Researcher: The target is a response regulator from Azospirillum: MERAVPPSVHIIIAEDEALAVMALQEALERAGYRVTVTHNGLRALDAERHDPADVLLTDLCMPQLGGAELIRQIRARRPGLPVVVMTGSPPPGGKDELQAQDPGQMEILIKPLDPANVVRTITTILTISS

The starting design is an 80-residue minibinder: NVARRARALRELEAMFEEVVRTGSEELSREFEKKIVEDARETRRLIKESRDPEEKEALRRILFSMVYLYQRFMQWVKRRQ

Co-folded model of the target and the binder:
Amino acid sequence: MERAVPPSVHIIIAEDEALAVMALQEALERAGYRVTVTHNGLRALDAERHDPADVLLTDLCMPQLGGAELIRQIRARRPGLPVVVMTGSPPPGGKDELQAQDPGQMEILIKPLDPANVVRTITTILTISS
Amino acid sequence: NVARRARALRELEAMFEEVVRTGSEELSREFEKKIVEDARETRRLIKESRDPEEKEALRRILFSMVYLYQRFMQWVKRRQ
Repeated sequence: MERAVPPSVHIIIAEDEALAVMALQEALERAGYRVTVTHNGLRALDAERHDPADVLLTDLCMPQLGGAELIRQIRARRPGLPVVVMTGSPPPGGKDELQAQDPGQMEILIKPLDPANVVRTITTILTISS
Repeated sequence: NVARRARALRELEAMFEEVVRTGSEELSREFEKKIVEDARETRRLIKESRDPEEKEALRRILFSMVYLYQRFMQWVKRRQ
């Protein structure tokens, strides 16, 4: 069991690029969030199954399981799970293309990312989704 | 530590400008290697520091390095 007392908001990061993960983890932990880092979609699915997330923070282009498919599979089990998407190449249809009948909150952040903006986005999405 | 990491960031910024100006593939590979190494070192120093003000200054440097790396990756993608 990874969770400790007091319970912290848990964020799972799915991102295969090591430098991006490094900065995101540092910024989110500084902000008080508990962070689980995974480097592909299959690992993110497994991690969420064992230690439920309050927010999924995911890239779209990853090996093993891409971000769009990760979102679809996680939300099948966790309807409404808030998702923050990080991408350098947003889909032409924007959120709607990724959201596709999913009921949860979603925000898309366009790379390059400012870690402070990622923290603000997560804080906002948690407030809206509570 | 802060001064050394700030100097490393300035060197990376200058190197990126030269990468973009010349389009050199060799310099691009050197830049990518250096920025990864410099970011990792900076994060290590953040974890080791016991001074909150030093940690924050190092964090700003780390975030700037990673932001620069993202710009580099976008530049690489646009050339393809």

How does it sit?

Modeller: All structures and binding changes here are computed predictions, not observations. The binder uses its second and third helices. Its V36, A39, V66 and Y69 gather around target L19, while F63 lies against target A23, E26, A27 and P115. Binder R43, K47, E56 and R59 face a charged patch formed by target E26, E29 and R30. Binder Q70 and Q74 hydrogen-bond to the backbone of a target loop, at L113 and K111 respectively.

Researcher: The first round is R43→Q. What does it change?

Modeller: Binder R43 rests on target M22, hydrogen-bonds to Q25 and forms a salt bridge with E26. With glutamine, predicted binding is reduced. Only the M22 contact survives, and binder F63 loses touch with target E26. The lost polar contacts may matter in this setting. The starting design remains the reference, the best so far.

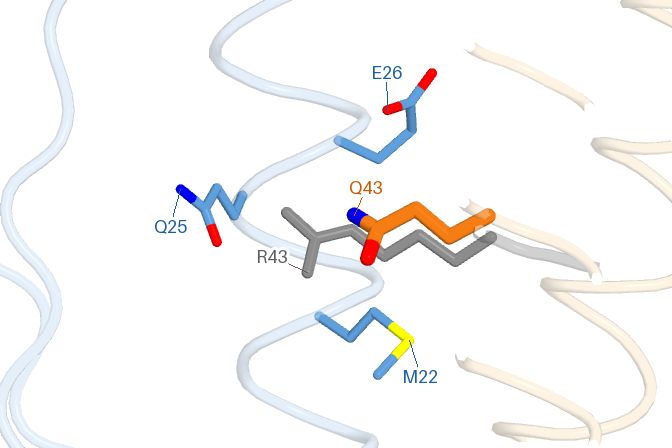
R43→Q beside target M22, Q25 and E26, with the old side chain gray, the new one orange and target residues blue. Dashes in these pictures mark polar contacts in a single prediction; some don't hold up in repeat predictions, and the text doesn't count them.

Researcher: What about Y67→F, where the tyrosine lies against target P112 and L113?

Modeller: Predicted binding is essentially unchanged. Phenylalanine keeps both contacts, suggesting that the hydroxyl adds little, though binder Y69 loses target E17. The reference keeps tyrosine.

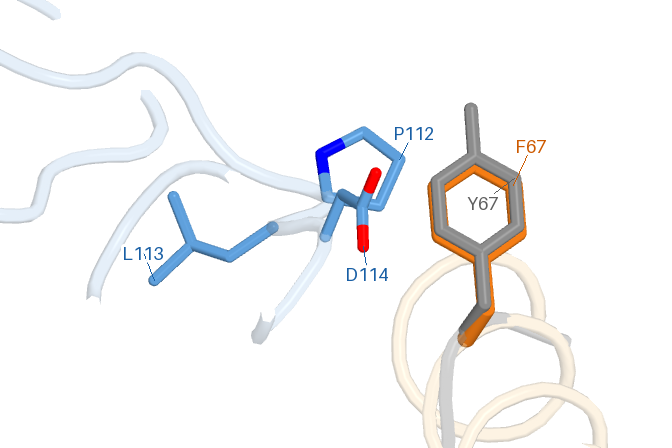
Y67→F beside target P112, L113 and D114.

Researcher: And K47→R? The lysine forms salt bridges with target E26 and E29.

Modeller: That brings a predicted gain and becomes the reference. Arginine pairs only with E29 here. Its broad charged group may suit that carboxylate better, but the contacts alone don't explain the gain.

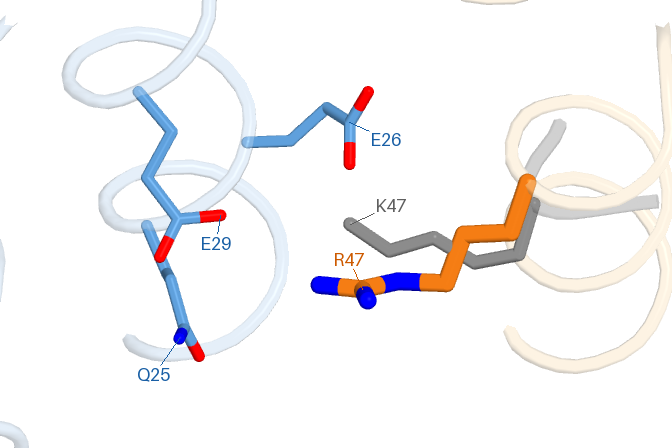
K47→R near target Q25, E26 and E29.

Researcher: Next is R43→H, again replacing the arginine that meets target M22, Q25 and E26.

Modeller: Predicted binding is improved, and H43 joins R47 in the reference. Histidine keeps only M22, just as glutamine does, and binder L62 loses target E26. Its ring may fit the methionine better. Alternatively, binder R47, which now reaches both E26 and E29, may make a second arginine dispensable.

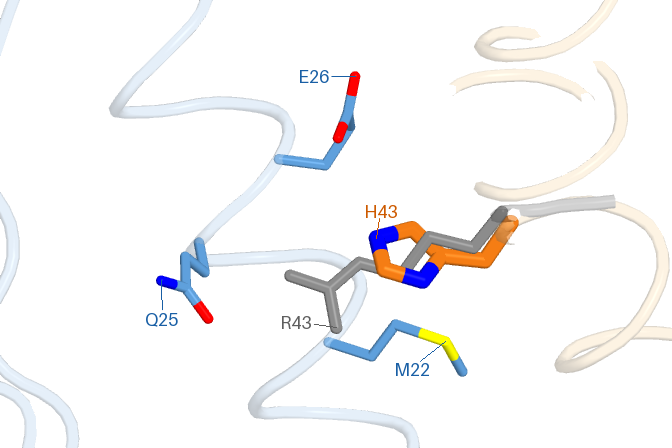
R43→H with target M22, Q25 and E26.

Researcher: What does V66→A do? The valine sits against target L19 and A23.

Modeller: It leaves predicted binding about level, so valine stays. Alanine only grazes those residues, and binder R59 no longer rests on target E26. However, binder I35 now meets target L19, and binder L62 meets target A23 and E26, which may compensate.

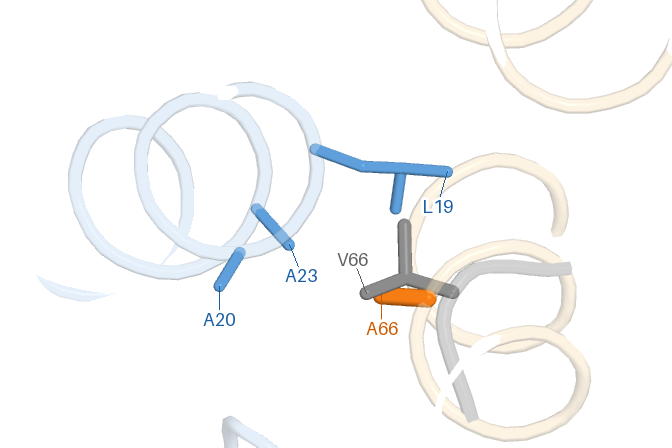
V66→A facing target L19, A20 and A23.

Researcher: And E56→L, where the glutamate lies against target R30 and forms a salt bridge with it?

Modeller: The predicted loss is large. Leucine hardly reaches R30, and binder R59 loses its packing against target E26. A hydrocarbon cannot replace the charge pair, which is probably part of the cost.

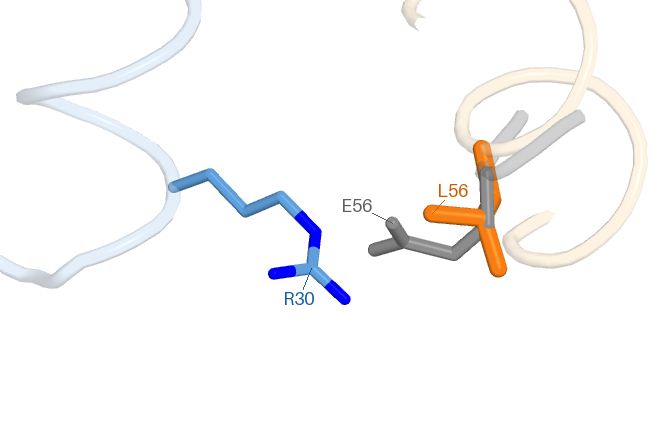
E56→L next to target R30.

Researcher: How does R71→F fare? In the reference, that arginine leans on target P112.

Modeller: Predicted binding is sharply reduced. Phenylalanine makes only a glancing contact with P112, and binder R59 eases away from target E26 and R30. A long, flexible side chain may reach this loop more easily than a rigid ring.

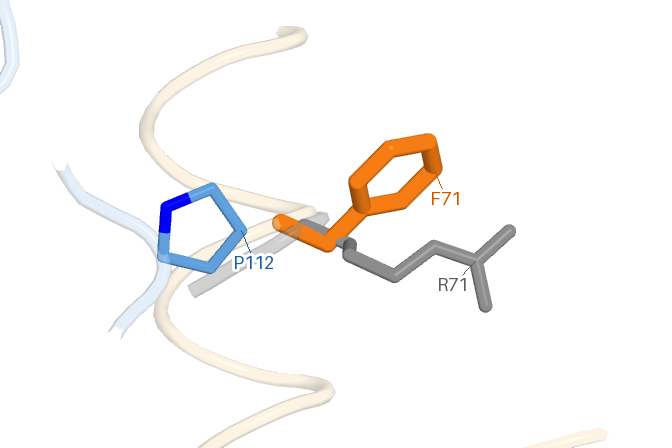
R71→F next to target P112.

Researcher: The next round combines A39→G, E56→D and Y67→F.

Modeller: On the target, the alanine touches L19, the glutamate pairs with R30, and the tyrosine covers P112 and L113. Together the substitutions give a large predicted loss. Glycine nearly loses L19, aspartate keeps the salt bridge without the packing, and phenylalanine holds both contacts. Binder L62 and V66 gain target A23 and A20 respectively. Shortening two side chains may loosen the fit, but no single substitution can be blamed.

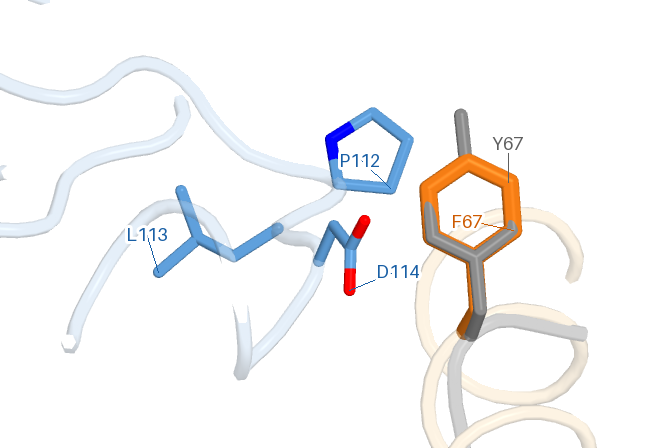
Y67→F, one of this round's substitutions, with target P112, L113 and D114.

Researcher: What about E30→K, Y67→F and M73→K? Only the tyrosine has steady target contacts, at P112 and L113.

Modeller: Predicted binding is reduced. F67 keeps those contacts, binder K30 finds no steady partner, and K73 just brushes target E17. Since Y67→F alone is neutral in an earlier design, suspicion falls on the lysines, though the contacts offer no clear cause.

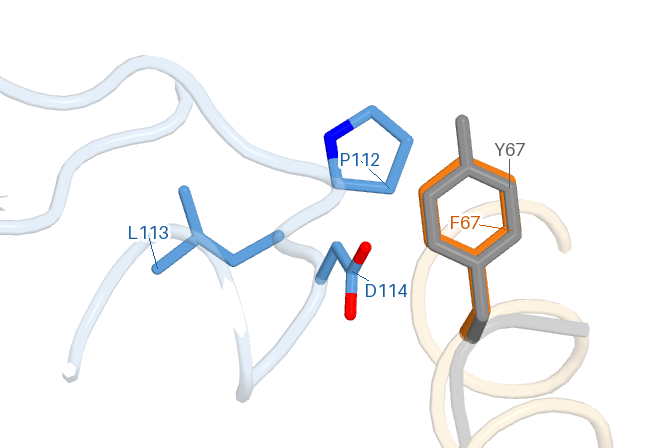
Y67→F from this combination, near target P112, L113 and D114.

Researcher: And E56→R, replacing the glutamate paired with target R30?

Modeller: There is a predicted loss. R56 has no steady target contact, and binder R47 loses its bridge to target E26. As with leucine, removing the partner for R30 is the likely cause. The contacts don't show why reversing the charge costs less than leucine does.

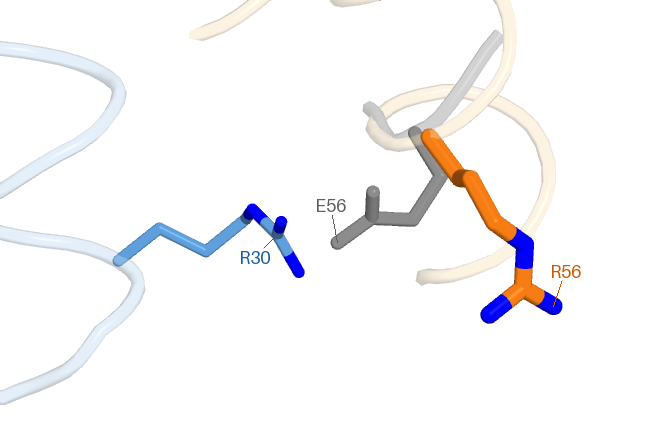
E56→R with target R30.

Researcher: Next come R40→K, F63→S and R71→H together.

Modeller: Binder R40 rests on target M22, F63 on A23, E26, A27 and P115, and R71 on P112. Predicted binding is greatly reduced. Lysine retains M22, but serine only skims P115, histidine scarcely meets P112, and binder R59 loses packing against target E26. Losing the broad phenylalanine surface is a plausible cause, though this round doesn't isolate it.

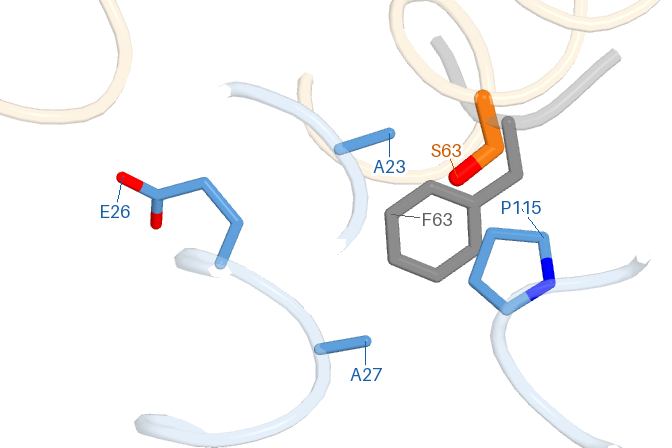
F63→S among target A23, E26, A27 and P115.

Researcher: What about I46→L? The isoleucine only just reaches target E26.

Modeller: There is no real change in predicted binding. Leucine sits more closely against E26, but nonpolar contact with a charged residue probably earns little. The reference still carries only H43 and R47 as changes.

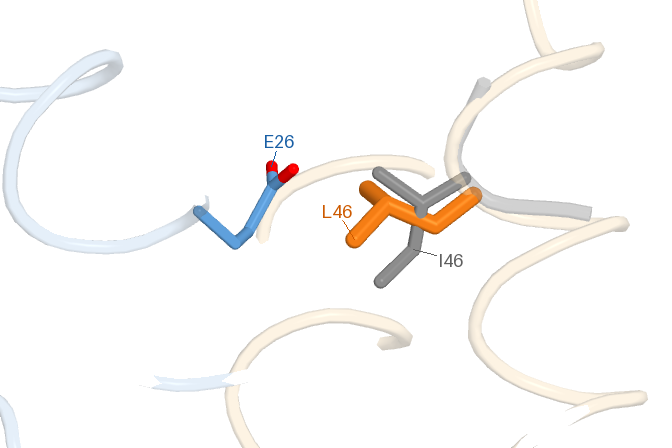
I46→L beside target E26.

Researcher: And R59→N? The arginine lies across target E26 and R30, pairing with the first while close to the like charge of the second.

Modeller: A large predicted loss follows. Asparagine touches only R30, while binder F63 loses target E26 and binder Y67 loses target L113. Arginine's reach and salt bridge apparently outweigh any repulsion.

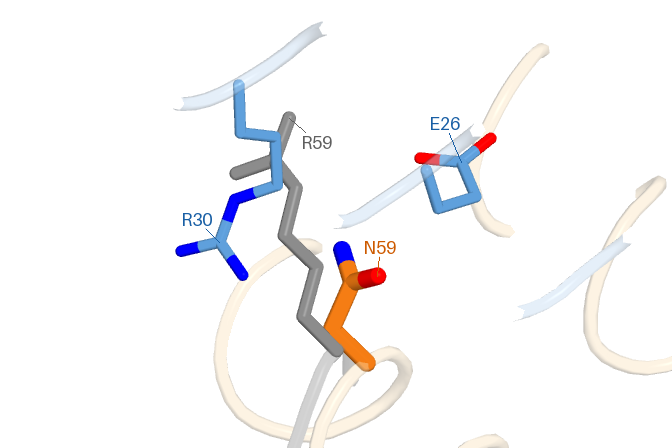
R59→N near target E26 and R30.

Researcher: What happens with E13→R, V36→Q and V66→A?

Modeller: Binder E13 has no steady target contact, both valines touch target L19, and V66 also meets A23. Predicted binding is improved, and all three substitutions enter the reference. Q36 keeps L19 and adds a hydrogen bond to target E17. R13 has no steady partner, and A66 makes only faint contact with L19 and A23. Binder I46 and L62 settle against target E26 and A23 respectively. The new hydrogen bond may help, but the gain belongs to the set.

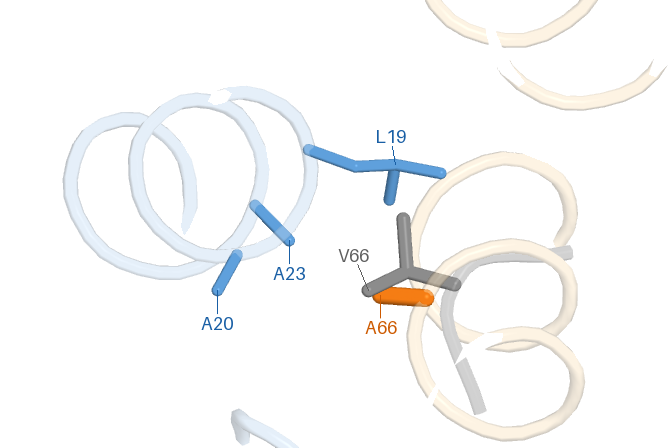
V66→A, one of this round's substitutions, with target L19, A20 and A23.

Researcher: And A39→G alone, where the alanine touches target L19?

Modeller: Predicted binding holds about steady, so alanine stays. Glycine only grazes target L19 and M22, and binder R59 loses packing against target E26. Meanwhile, binder H43 meets and hydrogen-bonds to E26, and binder L62 reaches M22, possibly offsetting the missing methyl group.

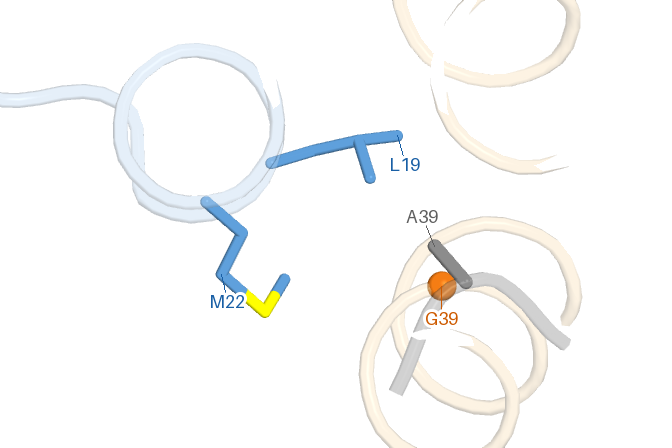
A39→G facing target L19 and M22.

Researcher: What about A39→G with H43→R and R47→Q?

Modeller: On the target, the alanine touches L19, the histidine touches M22, and the arginine bridges E26 and E29. Predicted binding is effectively unchanged, and the reference stands. G39 brushes L19 and M22, Q47 has no steady contact, and R43 keeps M22 while pairing with E26. A positive charge at 43 may partly stand in for one at 47.

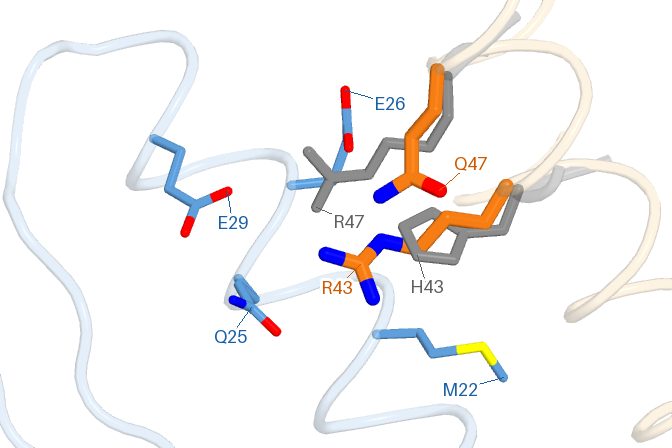
H43→R and R47→Q with target M22, Q25, E26 and E29.

Researcher: Which design comes out best overall?

Modeller: The one carrying E13→R, V36→Q, R43→H, K47→R and V66→A. Its predicted binding is greatly improved over the start, and its interface is modelled with confidence. Its sequence is: NVARRARALRELRAMFEEVVRTGSEELSREFEKKIQEDARETHRLIRESRDPEEKEALRRILFSMAYLYQRFMQWVKRRQ

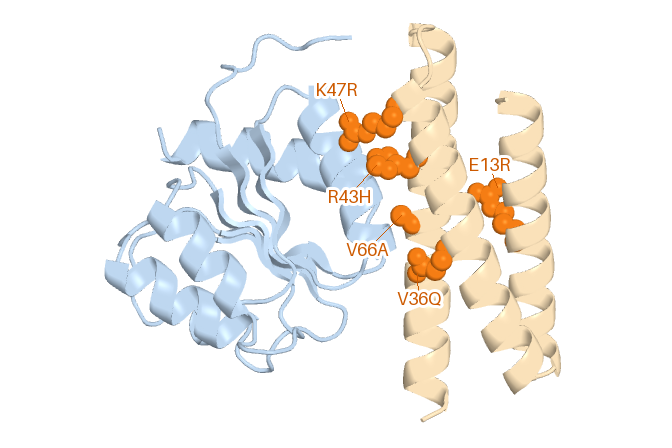
The final complex, with the target pale blue, the binder pale orange and side chains that differ from the start as orange spheres.

Researcher: So what does this target want from a binder?

Modeller: The predictions favor long, complementary side chains at its charged patch: binder E56 for target R30, R59 for E26, and R47 for E26 and E29. Alongside R47, they favor histidine at binder 43 against target M22. Around target L19, the favored design has binder I35, A39 and Y69, with Q36 also hydrogen-bonding to target E17. Smaller residues are tolerated at binder 39 and 66, where neighbors seem to compensate.

That design also keeps binder F63 across target A23, A27 and P115, and an aromatic ring at binder 67 against target P112 and L113. Binder Q70 and Q74 hold the loop backbone, though neither is varied. The predictions argue against removing the acid at binder 56, shortening R59 to asparagine or placing phenylalanine at 71. Less certainly, because other substitutions accompany it, they argue against trading F63 for a small polar residue.